# Fitting a Minibinder to the Aromatic Face of a Cold Shock Domain

A tryptophan lies exposed on the strands of this target, beside a tyrosine and a pair of phenylalanines, with charged side chains around the edge of the patch. The target is a cold shock domain-containing protein from the Terrabacteria group, and the binder is a helical miniprotein of 89 residues.

Target sequence: MERGVVKWFDGRMGYGFVVDAQGRDVFLHRRVLRRAGRRRLDPGEIVEYEAEVTPRGIKITQLVVRAREPLE

Starting binder sequence: MSEEERKRRFIEFVKEVRRPIANMHRRDAEANRNNKKKLRKLRKSYRNMAISAVGNLAEEYMPELIDLAIRMAREYMSKVDKELREKYD

Computed backbone of the complex, before any changes:
Amino acid sequence: MERGVVKWFDGRMGYGFVVDAQGRDVFLHRRVLRRAGRRRLDPGEIVEYEAEVTPRGIKITQLVVRAREPLE
Amino acid sequence: MSEEERKRRFIEFVKEVRRPIANMHRRDAEANRNNKKKLRKLRKSYRNMAISAVGNLAEEYMPELIDLAIRMAREYMSKVDKELREKYD
């Protein structure tokens, strides 16, 4: 699984983006988020995911949500 | 609901997807108005984000309109890009 940081997720529109280690925006649909047991994500949350490369960019196919790491 | 109505609603949905992305681009461009390298990266990043969003949503909800949705996003973000270049160049 790859690790990324949530950039934003729009619960009303049902999609959002995660930033990967290379700074790329990776697409996330609410259907994938709901399968992971969540309805919402906040900016800065850390997630682990599987993704596929498509003609339209990178999209998340499976997600696991982790607690945000503390700032120390 | 008729097929024409479904198509019309999806086109309006695409407009609602691309507008917030453009607004994020405008805010980030203002915050980096004195950094030409960053401004170039932002234009590419937000164009790609808009295409990814409408393309993936079209694939999920209205696959027959993927090409139209992507063209709409690309054209819209190109207009925003031109607006911001004129503002900060």

All structures here are computed, and the effect of each edit is inferred from those models rather than measured. Each step edits the working design, meaning the best sequence so far, and is judged against it.

At the start, the binder's second helix lies across the target's Trp8, Tyr15, Phe17 and Phe27. Its first helix meets the target's Trp8, Met13 and Tyr15, while its third touches the target's Arg56.

## The rim at the target's His29 and Arg31

The first step is Glu60→Lys, in the binder's second helix, and this mutant should bind far less avidly than the working design. Glu60 rests against the target's His29 and forms a salt bridge with its Arg31. With lysine there, no reliable bound arrangement emerges. The likely reason is that the edit replaces an attraction with a repulsion between positive charges. Glu60 stays.

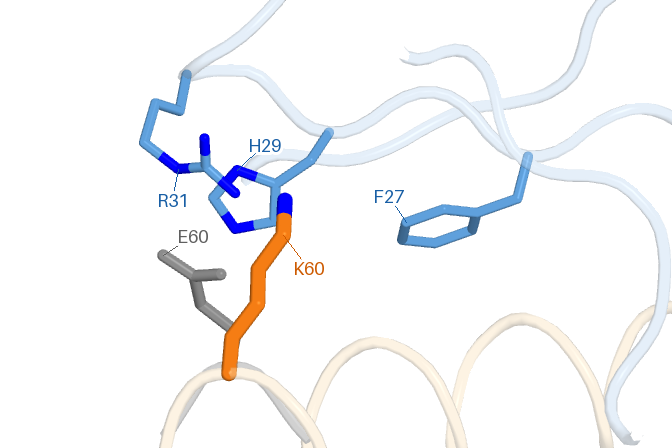
Glu60→Lys laid onto the earlier design's pose near the target's Phe27, His29 and Arg31, with the old side chain in gray, the new one in orange and target residues in blue. Throughout, dashed lines are the polar contacts of just the one model drawn; some don't hold up in repeat predictions, and the text doesn't count them.

## The aromatic patch and its border

Ala53→Arg, in the same helix, is predicted to lower affinity sharply. The alanine's methyl group sits against the target's Tyr15 and Phe17, whereas the arginine variant cannot be placed on the target with confidence. Arginine can stack on aromatic rings when it has room, but here the helix probably lies too close to admit it. The edit is dropped.

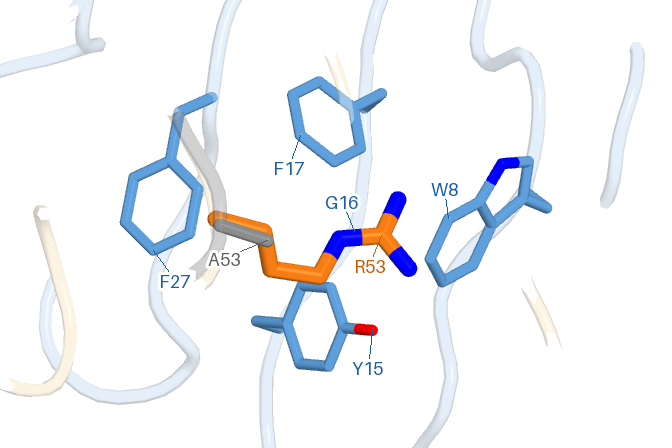
Ala53→Arg laid onto the earlier design's pose, with the target's Trp8, Tyr15, Gly16, Phe17 and Phe27.

With Val17→Thr, in the binder's first helix, modelled engagement of the target is reduced. Valine packs against the target's Tyr15. Threonine keeps that contact and adds a hydrogen bond involving the backbone, while the binder's Ile66 comes to touch the target's Arg56. Added contacts need not mean a better design: replacing a methyl with a hydroxyl may cost more in nonpolar packing than they return. Val17 is retained.

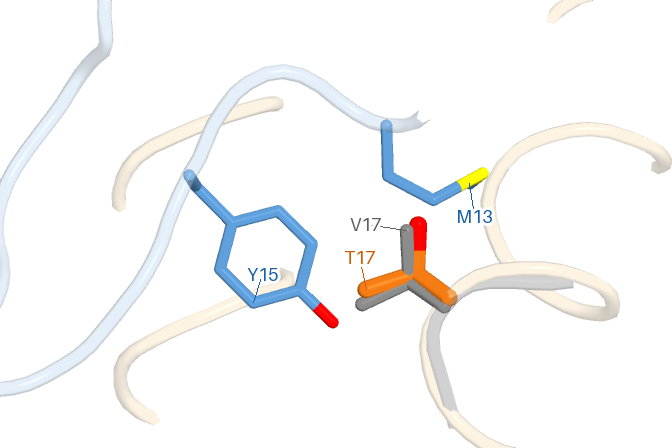
Val17→Thr beside the target's Met13 and Tyr15.

Once Met49→Pro is made in the second helix, the binder is expected to grip much more loosely. The flexible methionine spreads over the target's Lys7, Trp8, Phe17 and Asp25, and the proline variant has no dependable pose. Proline lacks both methionine's reach and the backbone NH that a helix needs, so lost packing and a distorted helix could each contribute. Met49 remains.

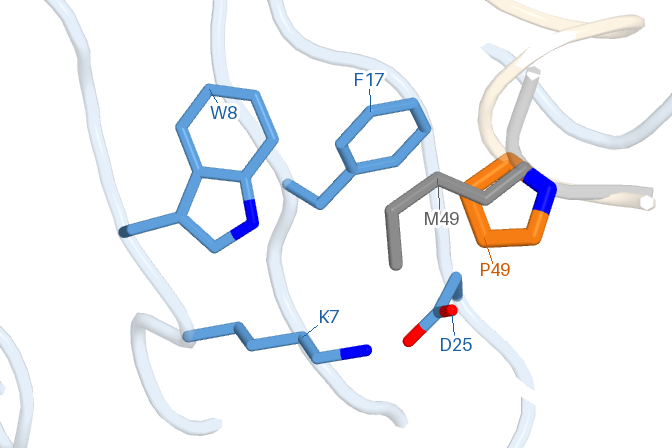
Met49→Pro with the target's Lys7, Trp8, Phe17 and Asp25.

The next step is Ala53→Leu, and the predicted interaction suffers badly. Where alanine nestles against the target's Tyr15 and Phe17, leucine leaves the complex without a convincing arrangement. Leucine is nonpolar and favors helices, yet it fares as poorly as arginine did. Size is therefore the likelier problem at this position, and the working design keeps its alanine.

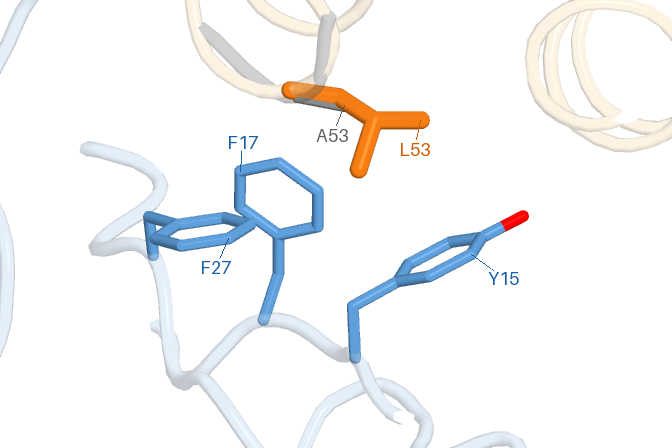
Ala53→Leu with the target's Tyr15, Phe17 and Phe27.

The sequence containing Ser45→Tyr is modelled as binding far more weakly. Ser45, earlier in the second helix, makes a hydrogen bond to the target's Asp25, and with tyrosine the binder's placement becomes uncertain. Both side chains carry a hydroxyl, but tyrosine holds it beyond a bulky ring, which would plausibly overshoot the aspartate and crowd the interface. The edit is set aside.

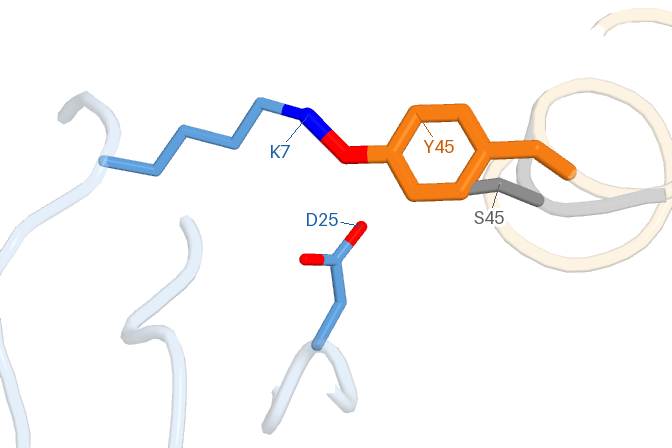
Ser45→Tyr near the target's Lys7 and Asp25.

## The binder's surface away from the target

The Asp81→Glu mutant, altered in the third helix, should bind more avidly than the working design. Neither residue makes a steady contact with the target, and the only change at the interface is that the binder's Asn56 slips off the target's Lys59. The contacts do not explain the gain, although glutamate generally suits a helix better than aspartate and may steady the fold. Glu81 enters the working design.

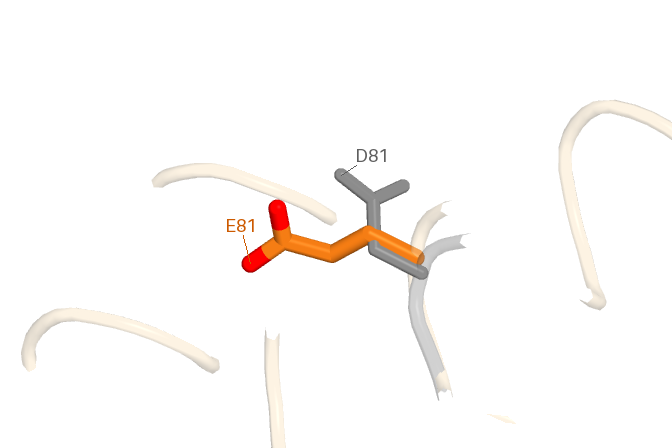
Asp81→Glu, with no target residue close enough to be drawn.

Glu3→Lys, near the start of the first helix, is predicted to enhance affinity. This position has no lasting contact with the target before or after the charge reversal. Any benefit is presumably indirect, and the contacts do not reveal its source. Lys3 is carried forward alongside Glu81.

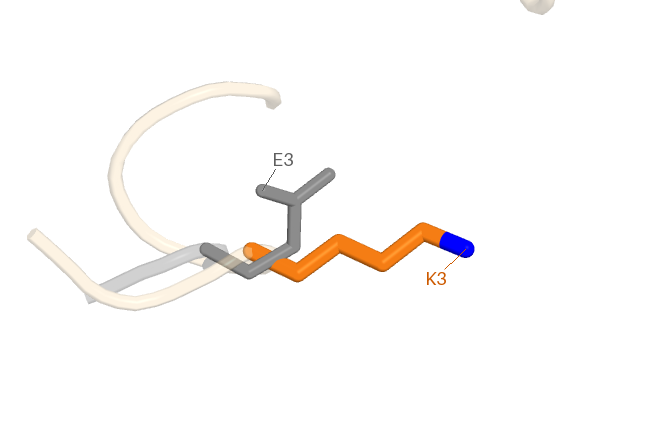
Glu3→Lys, with no target residue near enough to appear.

For Arg74→Glu, in the third helix, computed engagement is comparable to that of the working design. Neither side chain settles against the target, which may be why reversing this charge matters so little. With nothing gained, Arg74 stays.

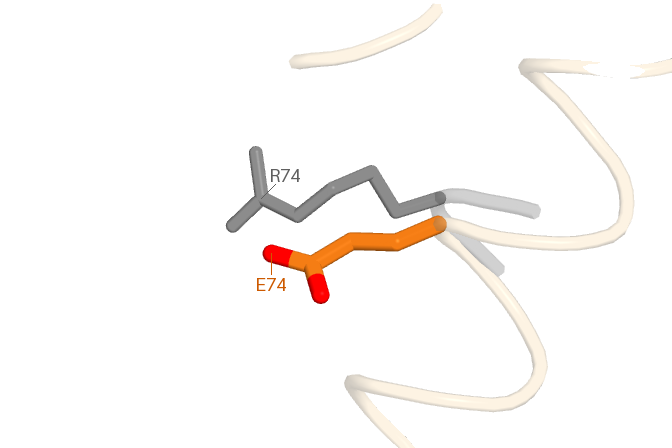
Arg74→Glu, with no target residue within drawing range.

## Around the target's Asp10, Arg12 and Met13

Once Pro20→Asp is made in the first helix, the binder is expected to grip more tightly. The proline has no steady target contact, and the aspartate lands near the target's Asp10, a pairing of like charges that should be unfavorable in itself. One helical turn away, however, the binder's Glu16 gains a salt bridge with the target's Arg12 and packs against its Met13.

A reasonable inference is that removing proline lets the helix settle and brings Glu16 into play, so the benefit may owe little to aspartate itself. Asp20 joins Lys3 and Glu81 in the working design.

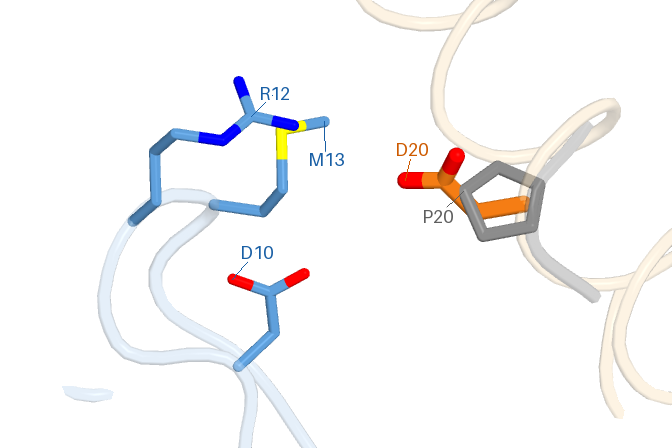
Pro20→Asp with the target's Asp10, Arg12 and Met13.

## From Trp8 across to the target's Arg56

With Asn56→Ala, in the binder's second helix, the predicted interaction suffers. In the current working design, the asparagine lies against the target's Phe27 and is again touching its Lys59. Alanine reaches only Phe27, and the binder's Glu60 also loses its packing on the target's His29.

New contacts do appear: the binder's Asp20 pairs with the target's Arg12, its Ala53 meets the target's Phe27, and its Ile66 meets the target's Arg56. These apparently fail to make up for the shorter side chain, and Asn56 is kept.

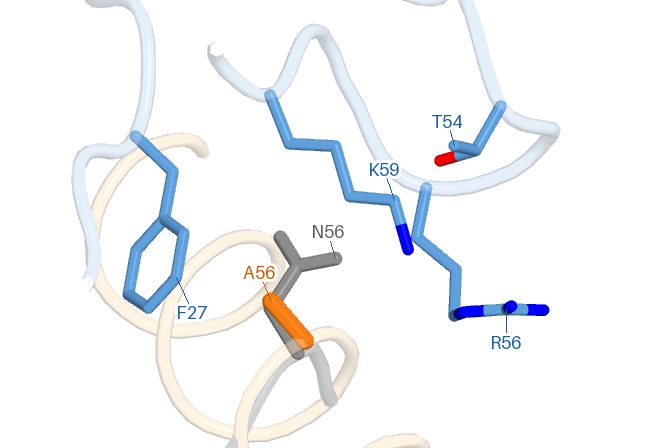
The binder's Asn56→Ala edit with the target's Phe27, Thr54, Arg56 and Lys59.

The sequence containing Ile21→Leu is modelled as binding with about the same strength. Isoleucine, in the first helix, only grazes the target's Tyr15. Leucine packs against the target's Trp8 instead, while the binder's Met49 loses its own contact with that ring. One nonpolar contact seems to be traded for another, and the working design retains Ile21.

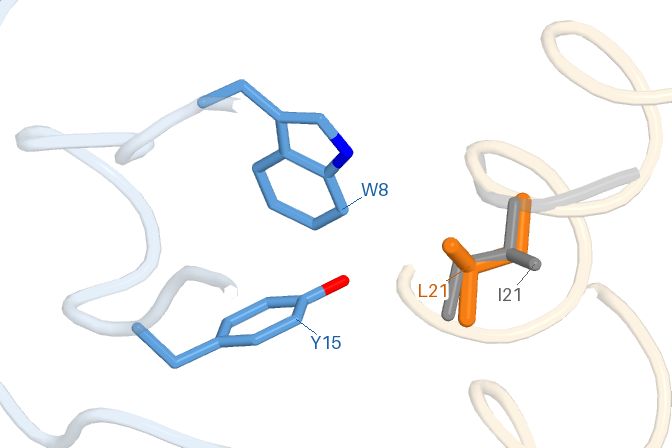
Ile21→Leu with the target's Trp8 and Tyr15.

The Gly55→Glu mutant should bind less avidly than the working design. Glycine, in the second helix, scarcely brushes the target's Arg56, whereas glutamate lies along it and forms a salt bridge. The binder's Glu59, however, loses its bridge to that same arginine. The new acid appears to compete for a partner that is already well served, so an attractive local contact comes with a net loss. Gly55 stays.

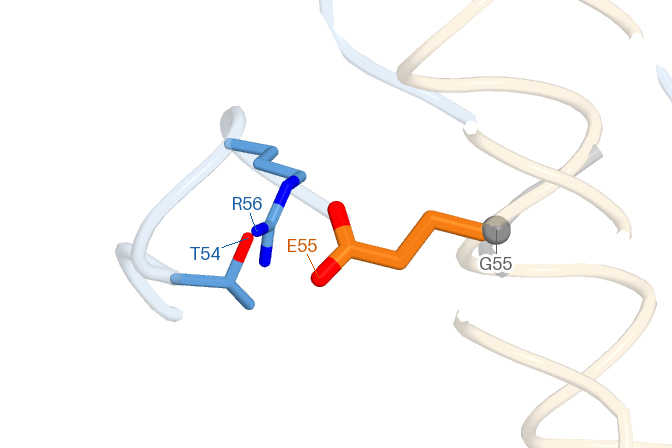
Gly55→Glu beside the target's Thr54 and Arg56.

## Around the edges of the interface

Phe13→Tyr, in the binder's first helix, is predicted to preserve affinity. Both rings pack on the target's Met13, and the tyrosine hydroxyl adds a hydrogen bond to that residue's backbone. Such a bond may do little more than replace one with water, leaving the shared ring to do the work. The edit is not adopted.

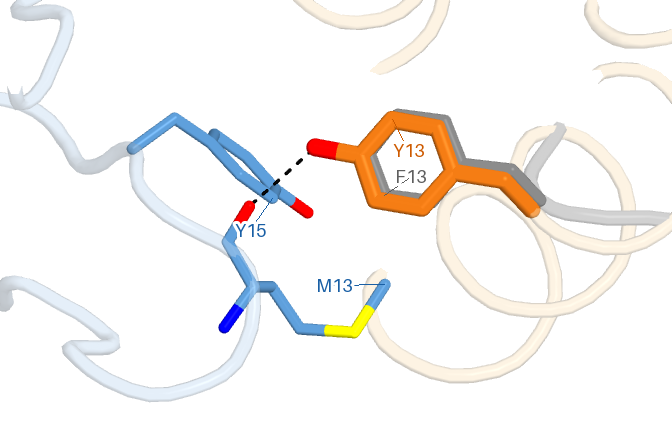
The binder's Phe13→Tyr edit with the target's Met13 and Tyr15.

Asn34→Asp, in a loop of the binder, leaves computed engagement roughly where it is. The edit adds a negative charge with little change of shape, and neither residue holds a contact with the target. The neutral result fits that position, and Asn34 remains.

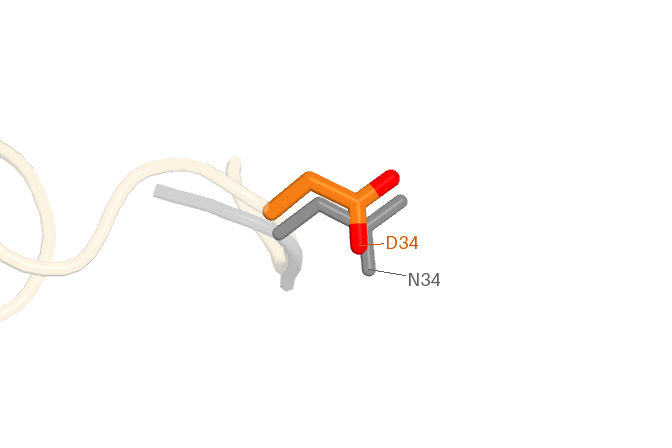
Asn34→Asp, with no target residue close enough to be shown.

Once Glu59→Ile is made in the second helix, the binder is expected to grip far more loosely. The glutamate forms salt bridges with the target's Arg56 and Lys59, and the isoleucine variant finds no trustworthy bound position. A branched hydrocarbon offers these positive groups no partner, which probably removes an anchor at this edge. The working design keeps Glu59.

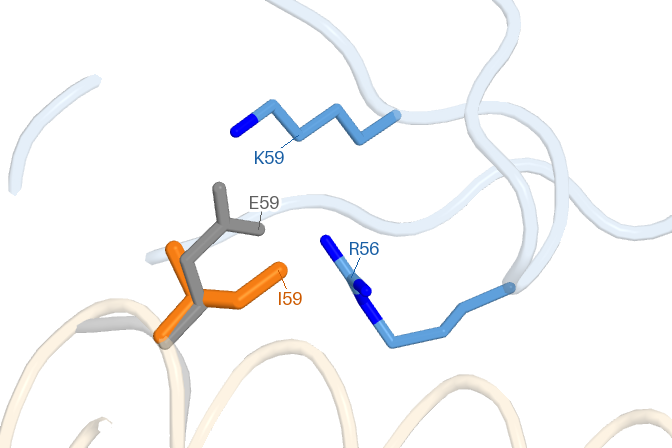
The binder's Glu59→Ile edit laid onto the earlier design's pose, with the target's Arg56 and Lys59.

With Glu16→Trp, in the first helix, the predicted interaction suffers severely. Glutamate pairs with the target's Arg12 and packs on its Met13. Tryptophan, for all its size, loses the salt bridge and makes only glancing contact with Met13. This supports the idea that Glu16's contacts underlie the gain from Pro20→Asp, though the ring may also simply fit poorly. Glu16 is retained.

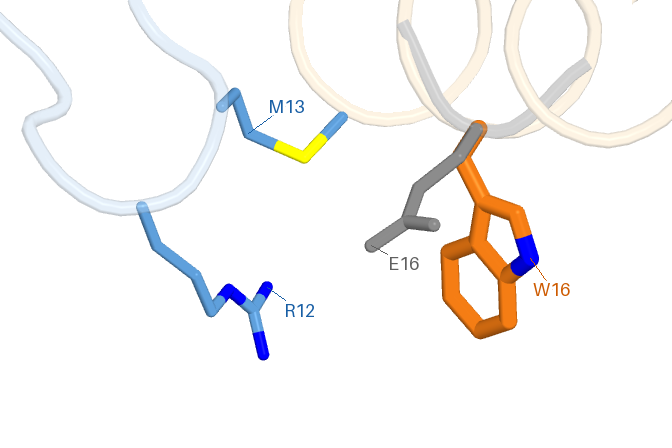
Glu16→Trp with the target's Arg12 and Met13.

## The interface as a whole

The best design overall carries Glu3→Lys, Pro20→Asp and Asp81→Glu. It is predicted to bind far better than the starting sequence, and its interface is modelled with confidence.

Final binder sequence: MSKEERKRRFIEFVKEVRRDIANMHRRDAEANRNNKKKLRKLRKSYRNMAISAVGNLAEEYMPELIDLAIRMAREYMSKVEKELREKYD

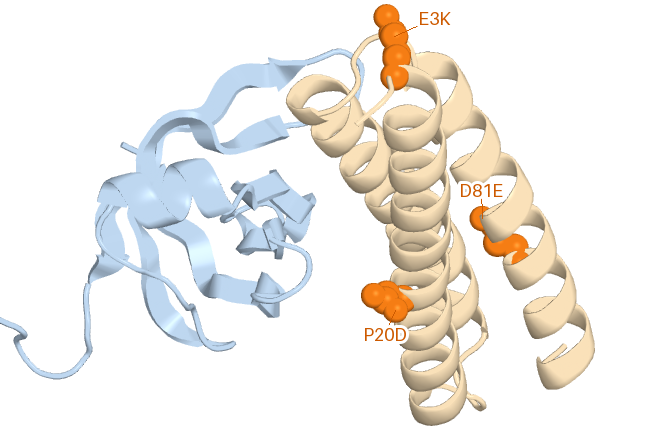
The final complex, with the target in pale blue, the binder in pale orange and the side chains that differ from the start as orange spheres.

The predictions favor close, mostly nonpolar packing over the target's Trp8, Tyr15, Phe17 and Phe27. On the binder, that means a small residue at position 53, a long flexible methionine at 49 and a nonpolar valine at 17. The binder's Met24, Ser52 and Leu57 complete this surface and its Tyr61 hydrogen bonds to the target's His29, though none of these is tested by an edit. Either phenylalanine or tyrosine at binder position 13 suits the target's Met13.

Around the patch, the models favor binder glutamates facing the target's positive charges: Glu16 for Arg12, Glu59 for Arg56 and Lys59, and Glu60 for Arg31. They also prefer a small hydrogen-bonding residue at binder position 45, opposite the target's Asp25, and asparagine over alanine at binder position 56.

The changes they disfavor are bulk at binder positions 45 and 53, proline within the contacting helices, loss of the rim glutamates, and an extra acid at 55 that competes with Glu59. Every retained edit falls at a position with no steady target contact at the start, which suggests that once these anchors are in place, the predictions reward attention to the helices that present them.